# Designing a minibinder against a Thermanaerovibrio DUF2344 domain-containing protein

Target sequence: MGADFVRVRFAYSKRRGACFIPHAELPTLFARAMRRAGLTLELTQGFSPHPKITLGPPLPVGVVGLFEVAEARVSADTLGSFEGVGGHLPQGFGIGPHAPVEGPSPALSKLCSAGEYLIGLAGDGPLEAIPEALGAWDGAHLLRGLDVQGGMVRFFMLEPDSVGPSAVVKHLISMGVASAWSDLVFVRVRLGGWDESRGFLDLLPYDSPWEV

Starting binder: MRNPPFRDEDFSDDKWKKIEEIASKVIDEMEESEEMNKIMKKGLGSITEKDFIAIYNFIKKYLKKEFSDSGKYDSPESKKFARALFNMLINEIL

Computed backbone of the complex, before any changes:
Amino acid sequence: MGADFVRVRFAYSKRRGACFIPHAELPTLFARAMRRAGLTLELTQGFSPHPKITLGPPLPVGVVGLFEVAEARVSADTLGSFEGVGGHLPQGFGIGPHAPVEGPSPALSKLCSAGEYLIGLAGDGPLEAIPEALGAWDGAHLLRGLDVQGGMVRFFMLEPDSVGPSAVVKHLISMGVASAWSDLVFVRVRLGGWDESRGFLDLLPYDSPWEV
Amino acid sequence: MRNPPFRDEDFSDDKWKKIEEIASKVIDEMEESEEMNKIMKKGLGSITEKDFIAIYNFIKKYLKKEFSDSGKYDSPESKKFARALFNMLINEIL
């Protein structure tokens, strides 16, 4: 029975070379960084206990994440050490805001009902081909707010746990807009919730400066 | 493959070294730009959507000037080279 454990939600960025680290490796990386920073992690039950770390929806290799969301269950008396976690991560990761999750709360996978994305061409070419192809996509019903933002295509996409950048890239390739992933710069700007009347709902402060 | 994930083209080692040399020159020019240097000095968790777009556009404009204006942009080989350089820069900066 030991210390009281709290569920802590935190934001992180996954940039530069770190965007090529597979999503499935992140719980191990976070656990090691948290322990080195001085956090005590709650473990799962069973013969092979693991740290209780939950990631938001997966992000494919090669996609930049600017405001990804994860959760960890940590001893409350070590929570003050959270500020140091970023210093123990590989280059390309940043740790953003964190907050305890109070009371009963839905699973992170349910809370992350939308992502915001940017796509650009890695070379020269007609940017307008991207929104045109997305309009003809059988997944188009999941898209919200499709427009052009400073030379990149921006959109929100529902159901990020089921449909993500890989499906979008596959469609763009099938339409001849790209021949490979390397023709595109693909970014997940943030994860959050979606409400049709209110739009995108942040799970953590998005506009706040990050403490590194 | 011995190349990093962003080296998906089958270029010679000499071509990859040249891409690295040009990438270094672009980074030096970004560091001399007041606007770009401010963004590049931000912590990894402080990059916003607008910052990402600004750097993306700087790189895209630089490569358009370097390749399109020089006439090197028109060949398929030049387009593949520019794309590889673009992706290397994105990986180094963003």

All structures and outcomes here are computed predictions, not experimental measurements.

## Helices 3 and 4 and the neighbouring loops

Step 1 puts glycine in place of binder Arg83, which rests against target Ser182 and forms a salt bridge from helix 4 to target Asp183. The swap is expected to leave affinity about intact and is not kept. Gly83 only grazes the target, so the bridge appears dispensable.

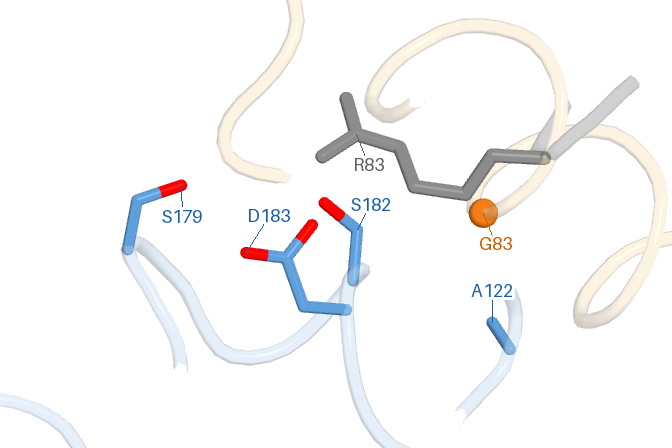
Glycine in place of Arg83 near target Ser182 and Asp183, with the old side chain gray, the new orange and target residues blue. Here and below, any dashes link polar atoms that lie close in one sampled model; the description keeps to bonds found in a majority of the models.

Step 2 combines phenylalanine in place of Ser46, leucine in place of Lys64 and phenylalanine in place of Leu94. Loop residue Ser46 brushes target Trp210, Lys64 in helix 3 has no stable partner, and terminal Leu94 shares a backbone hydrogen bond with target Arg16. Should these swaps be made, recognition is predicted to deteriorate, so they are dropped. Phe46 meets target Trp210 and Leu64 meets target Asp124, but binder Leu44 and Lys60 lose hydrogen bonds, which may outweigh the added packing.

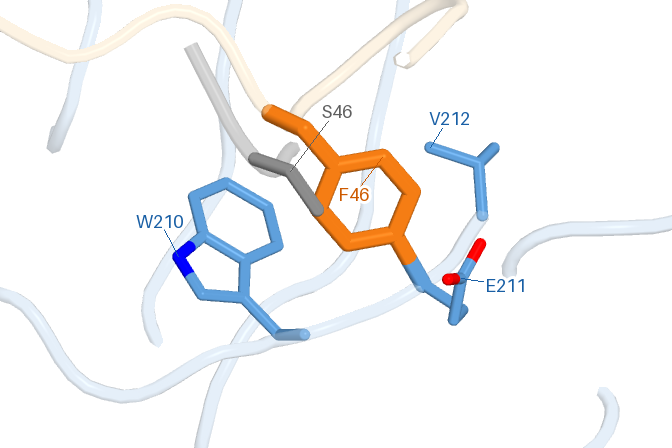
Phenylalanine in place of Ser46, with target Trp210, Glu211 and Val212.

Step 3 tries tyrosine in place of Glu49, a helix 3 residue touching target Leu118 and Val189 near the like-charged Glu116. The prediction flags a possible affinity loss, and Glu49 stays. Tyrosine removes the charge and keeps both hydrophobic partners, so the contacts do not explain the result.

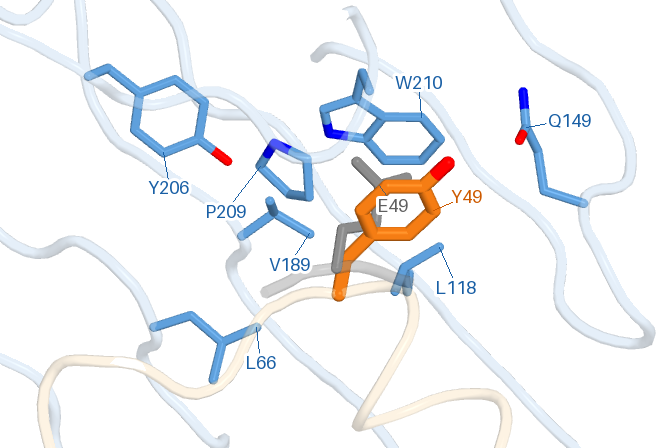
Tyrosine in place of Glu49, with target Leu118, Val189 and Trp210.

Step 4 puts leucine in place of Tyr56 in helix 3. The tyrosine lies against target Gly120, Met152 and Val185 and hydrogen-bonds to the Leu121 backbone. Modelled with the target, the variant seems a far weaker binder and is discarded. No reliable bound arrangement emerges; plausibly, leucine lacks the ring's reach and flat surface.

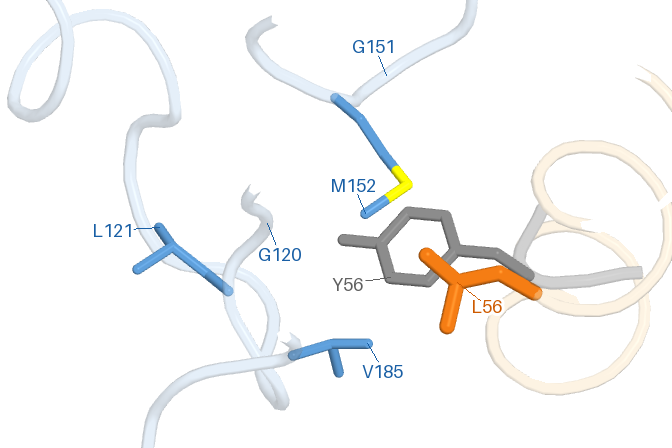
Leucine in place of Tyr56, with target Gly120, Leu121, Met152 and Val185.

Step 5 tries serine in place of Leu44, in the loop before helix 3. Leucine touches target Gly92 and Phe93, and its backbone hydrogen-bonds to target Ser13 and Arg15. The variant is predicted to bind better and becomes the best design so far. Ser44 contacts target Gln91 and hydrogen-bonds to the Gly92 backbone, while binder Gly45 gains a bond to target Arg15 and binder Ile47 reaches target Leu66. A small polar residue may let the loop settle against exposed backbone.

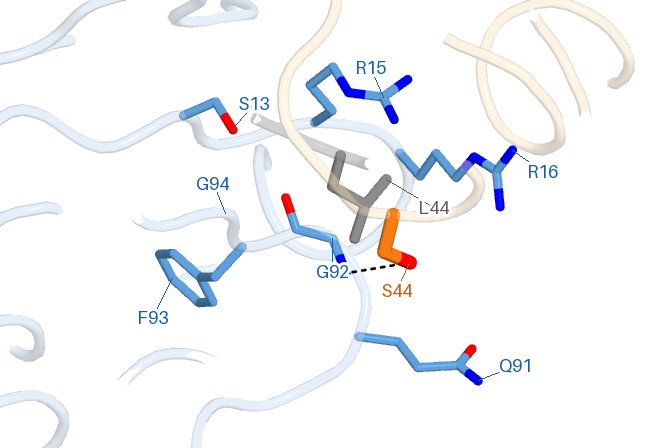
Serine in place of Leu44, with target Arg15, Gln91, Gly92 and Phe93.

Step 6 brings methionine in place of Phe52, isoleucine in place of Tyr56 and glutamine in place of Glu92. The two helix 3 rings cover a target patch including Val64, Leu66, Met152, Val185 and Val187; Glu92, in helix 4, bonds through its backbone to target Arg16. The thing to know is that this set weakens the modelled interaction, so it is dropped. Met52 touches only target Arg15 and Leu66, and Ile56 only target Met152, while Gln92 keeps its bond. Lost aromatic coverage is a likely cause, though loop contacts also shift.

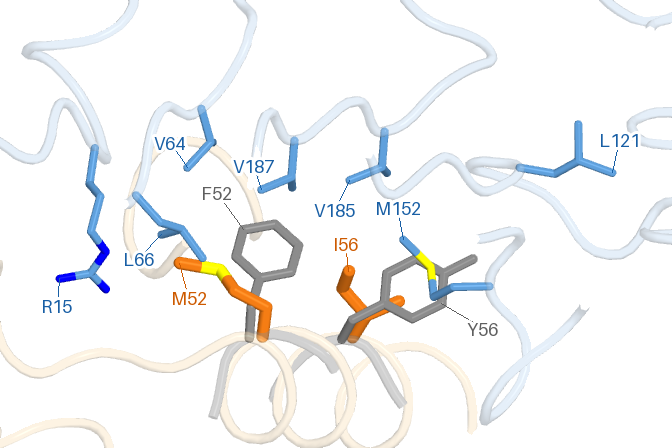
Methionine in place of Phe52 and isoleucine in place of Tyr56, with target Leu66, Met152 and Val185.

Step 7 puts lysine in place of Ser68, which hydrogen-bonds from helix 3 to target Asp124. Affinity is expected to stay about level, and serine remains. Lysine forms a salt bridge with the same aspartate, perhaps an even trade between polar contacts.

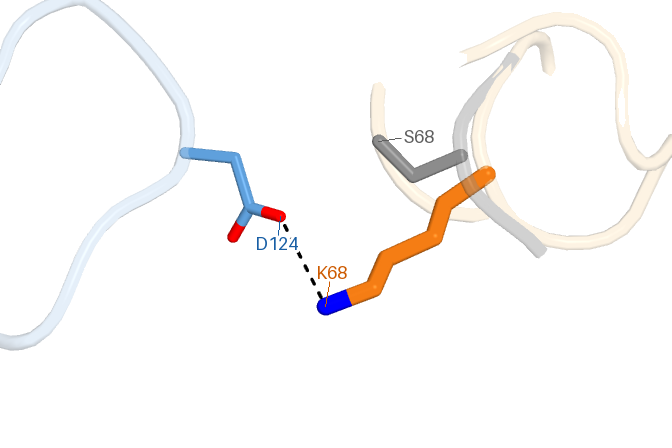
Lysine in place of Ser68, with target Asp124.

Step 8 combines proline in place of Gly43, asparagine in place of Gly45 and proline in place of Glu49. Both loop glycines make backbone hydrogen bonds to target Arg15, Gly43 also to Arg16; Glu49 touches target Val189 and Trp210 near Glu116. With these swaps, recognition is predicted to improve, making this the best design so far. Pro43 has no lasting contact, Asn45 lies along target Gly94 to Gly96 and bonds to Ser13 and Ile95, and Pro49 sits against target Leu66, Val189 and Trp210. A stiffer loop, new contacts and relief of charge repulsion could each contribute.

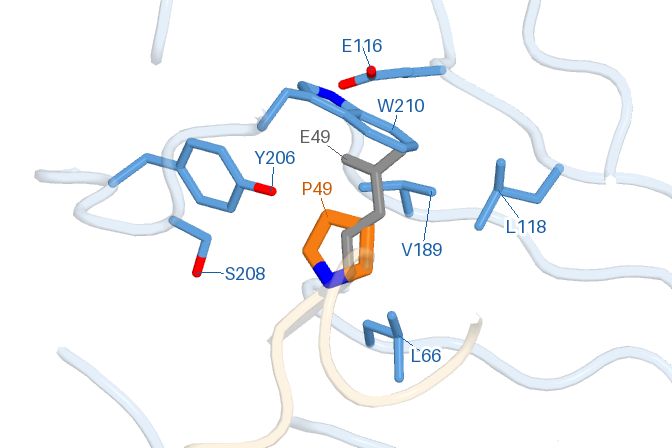
Proline in place of Glu49, with target Leu66, Glu116, Val189 and Trp210.

Step 9 tries aspartate in place of Pro49, aspartate in place of Asn57 and phenylalanine in place of Glu92. Pro49 occupies its hydrophobic patch, Asn57 in helix 3 bonds to the target Gly150 backbone, and Glu92 to target Arg16. The prediction flags a possible loss of affinity, and the set is dropped. Asp49 bonds to target Trp210 but returns negative charge near Glu116, a plausible penalty. Asp57 moves its bond to target Gly151, and Phe92 retains the backbone bond.

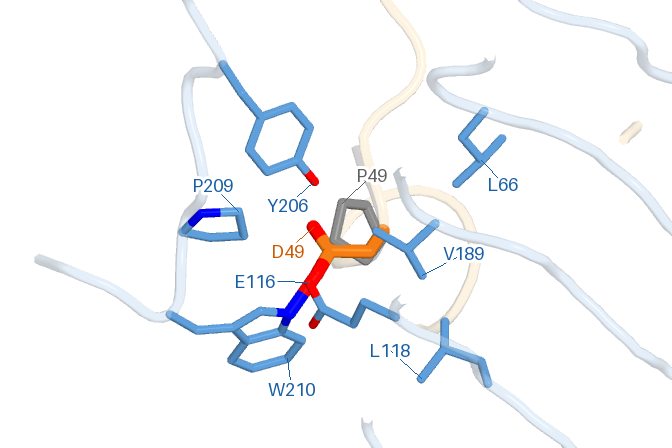
Aspartate in place of Pro49, with target Glu116, Val189 and Trp210.

## Around target Arg16, Phe20 and Ser182

Step 10 brings leucine in place of Ile47, histidine in place of Asn87 and aspartate in place of Asn91. Loop residue Ile47 touches target Arg15; in helix 4, Asn87 bonds to the target Ser182 backbone and Asn91 leans on target Phe20. In the modelled complex, the variant seems no different as a binder and is not kept. Leu47 adds contact with target Leu66 and His87 with target Ala122, but binder Ser44 loses side-chain hydrogen bonds, possibly cancelling any gain.

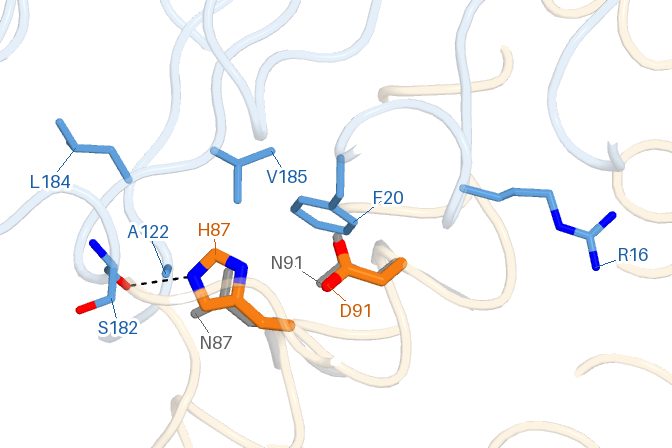
Histidine in place of Asn87 and aspartate in place of Asn91, with target Phe20, Ala122 and Ser182.

Step 11 combines asparagine in place of Arg2, arginine in place of Lys50 and arginine in place of Glu92. Arg2 has no regular partner, Lys50 in helix 3 skims target Trp210, and Glu92 bonds to target Arg16. The variant is predicted to bind about as well and is set aside. Arg50 reaches target Pro209 without evident benefit. The bond at position 92 survives charge reversal, presumably because it uses the backbone.

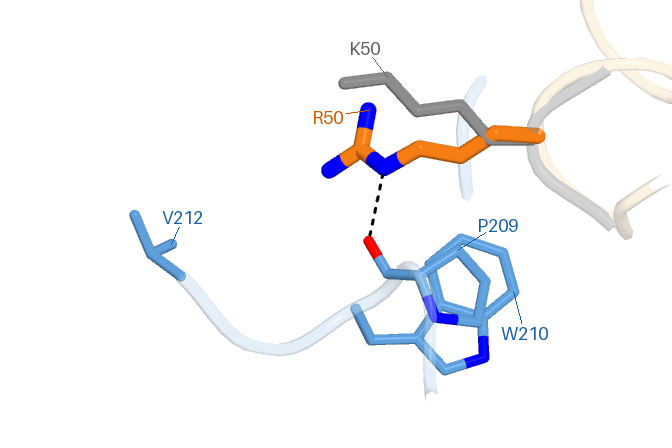
Arginine in place of Lys50, with target Pro209, Trp210 and Val212.

Step 12 isolates aspartate in place of Asn91, which rests on target Phe20. The main point is that predicted binding hardly changes, so Asn91 stays. Aspartate keeps that contact and adds a backbone bond to target Gly17; its similar shape may explain the tolerance.

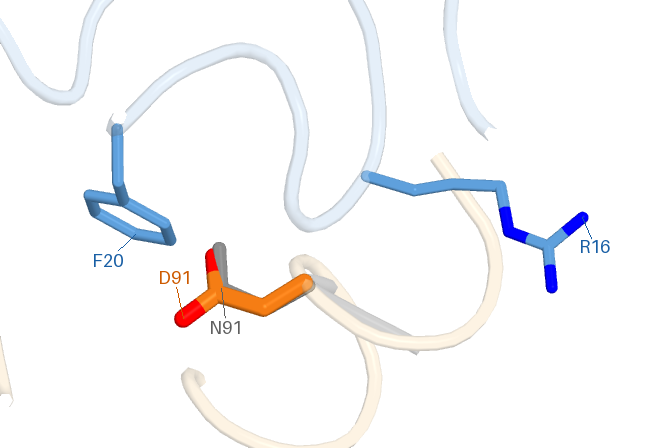
Aspartate in place of Asn91, with target Arg16 and Phe20.

Step 13 tries isoleucine in place of Thr48, glutamate in place of Arg83 and phenylalanine in place of Leu94. Loop residue Thr48 grazes target Leu66, Arg83 pairs with target Asp183, and Leu94 bonds to target Arg16. These swaps are expected to lower affinity sharply and are discarded. Glu83 puts like charge beside target Asp183, and binder Phe52 loses target Val64. Since glycine is tolerated at 83, repulsion is a likelier cause than the missing bridge, though Phe94, also present in step 2, may contribute.

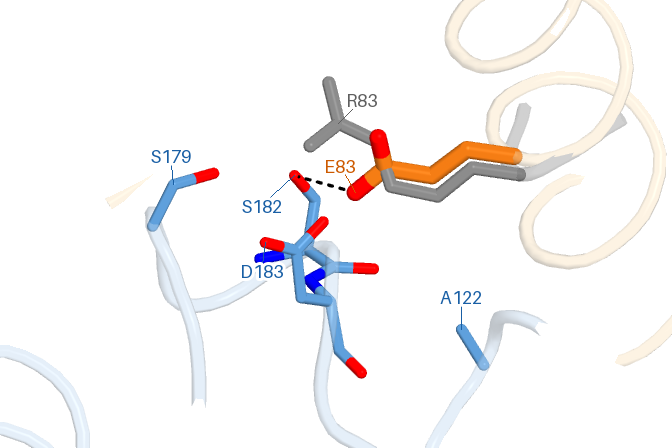
Glutamate in place of Arg83, with target Ser182 and Asp183.

Step 14 puts leucine in place of Pro5, which meets target Phe20 from the N-terminal loop. Should this swap be made, predicted recognition continues essentially unaltered, so proline stays. Leucine touches the same ring, suggesting either nonpolar side chain serves.

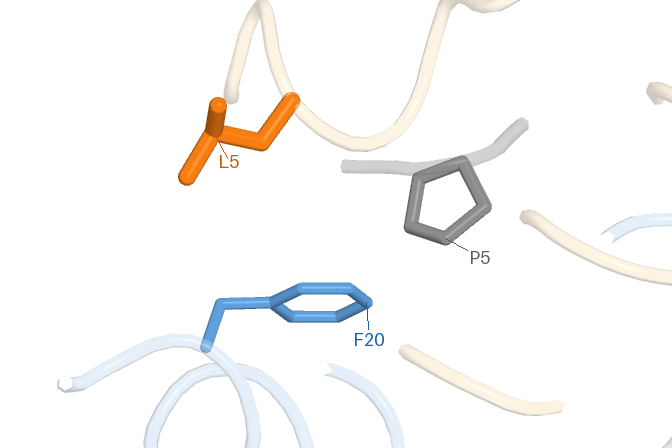
Leucine in place of Pro5 beside target Phe20, with the old binder overlaid on the new pose.

## Across the loop and both contact helices

Step 15 combines glycine in place of Asn45, phenylalanine in place of Tyr56 and lysine in place of Arg83. Their target partners include Ile95, Leu121 and Asp183, respectively. The prediction flags this set as possibly neutral for affinity, and it is not kept. Gly45 gives up most contact, Lys83 preserves the salt bridge, and Phe56 keeps the ring's packing without the hydrogen bond. The ring therefore seems to matter more than the hydroxyl.

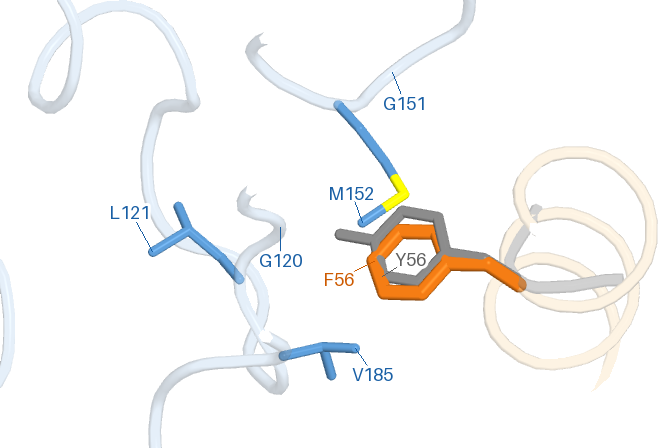
Phenylalanine in place of Tyr56, with target Gly120, Leu121, Met152 and Val185.

## The whole interface

The best design overall comes from step 8 and carries Pro43, Ser44, Asn45 and Pro49.

Final binder: MRNPPFRDEDFSDDKWKKIEEIASKVIDEMEESEEMNKIMKKPSNSITPKDFIAIYNFIKKYLKKEFSDSGKYDSPESKKFARALFNMLINEIL

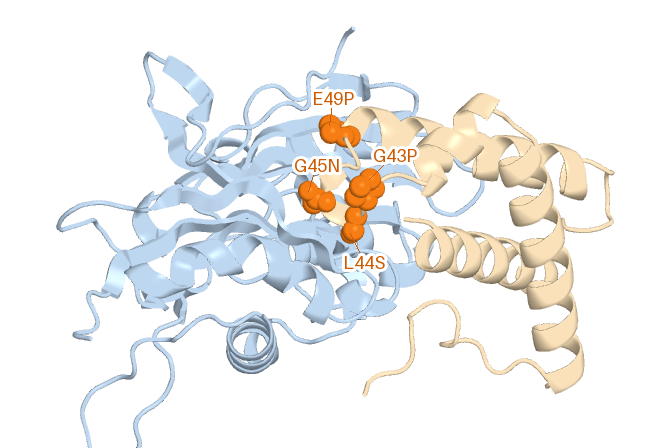
The final complex, with the target pale blue, the binder pale orange and side chains that differ from the start as orange spheres.

The predictions favor aromatic residues at binder positions 52 and 56, covering the target's hydrophobic surface around Met152 and Val185. The evidence is strongest at 56, since 52 is never changed alone. In the preceding loop, they favor small, polar serine over leucine at 44. Pro43, Asn45 and Pro49 help as a group, although the Asn45 contacts appear dispensable.

Binder positions 5, 68 and 91 tolerate the alternatives tried, and 92 keeps its backbone bond with every side chain tested. The predictions argue against leucine at 56 and tyrosine at 49. Less certainly, because the swaps come in groups, they disfavor isoleucine at 56, phenylalanine at 94, and acidic residues at 49 and 83, which face target Glu116 and Asp183.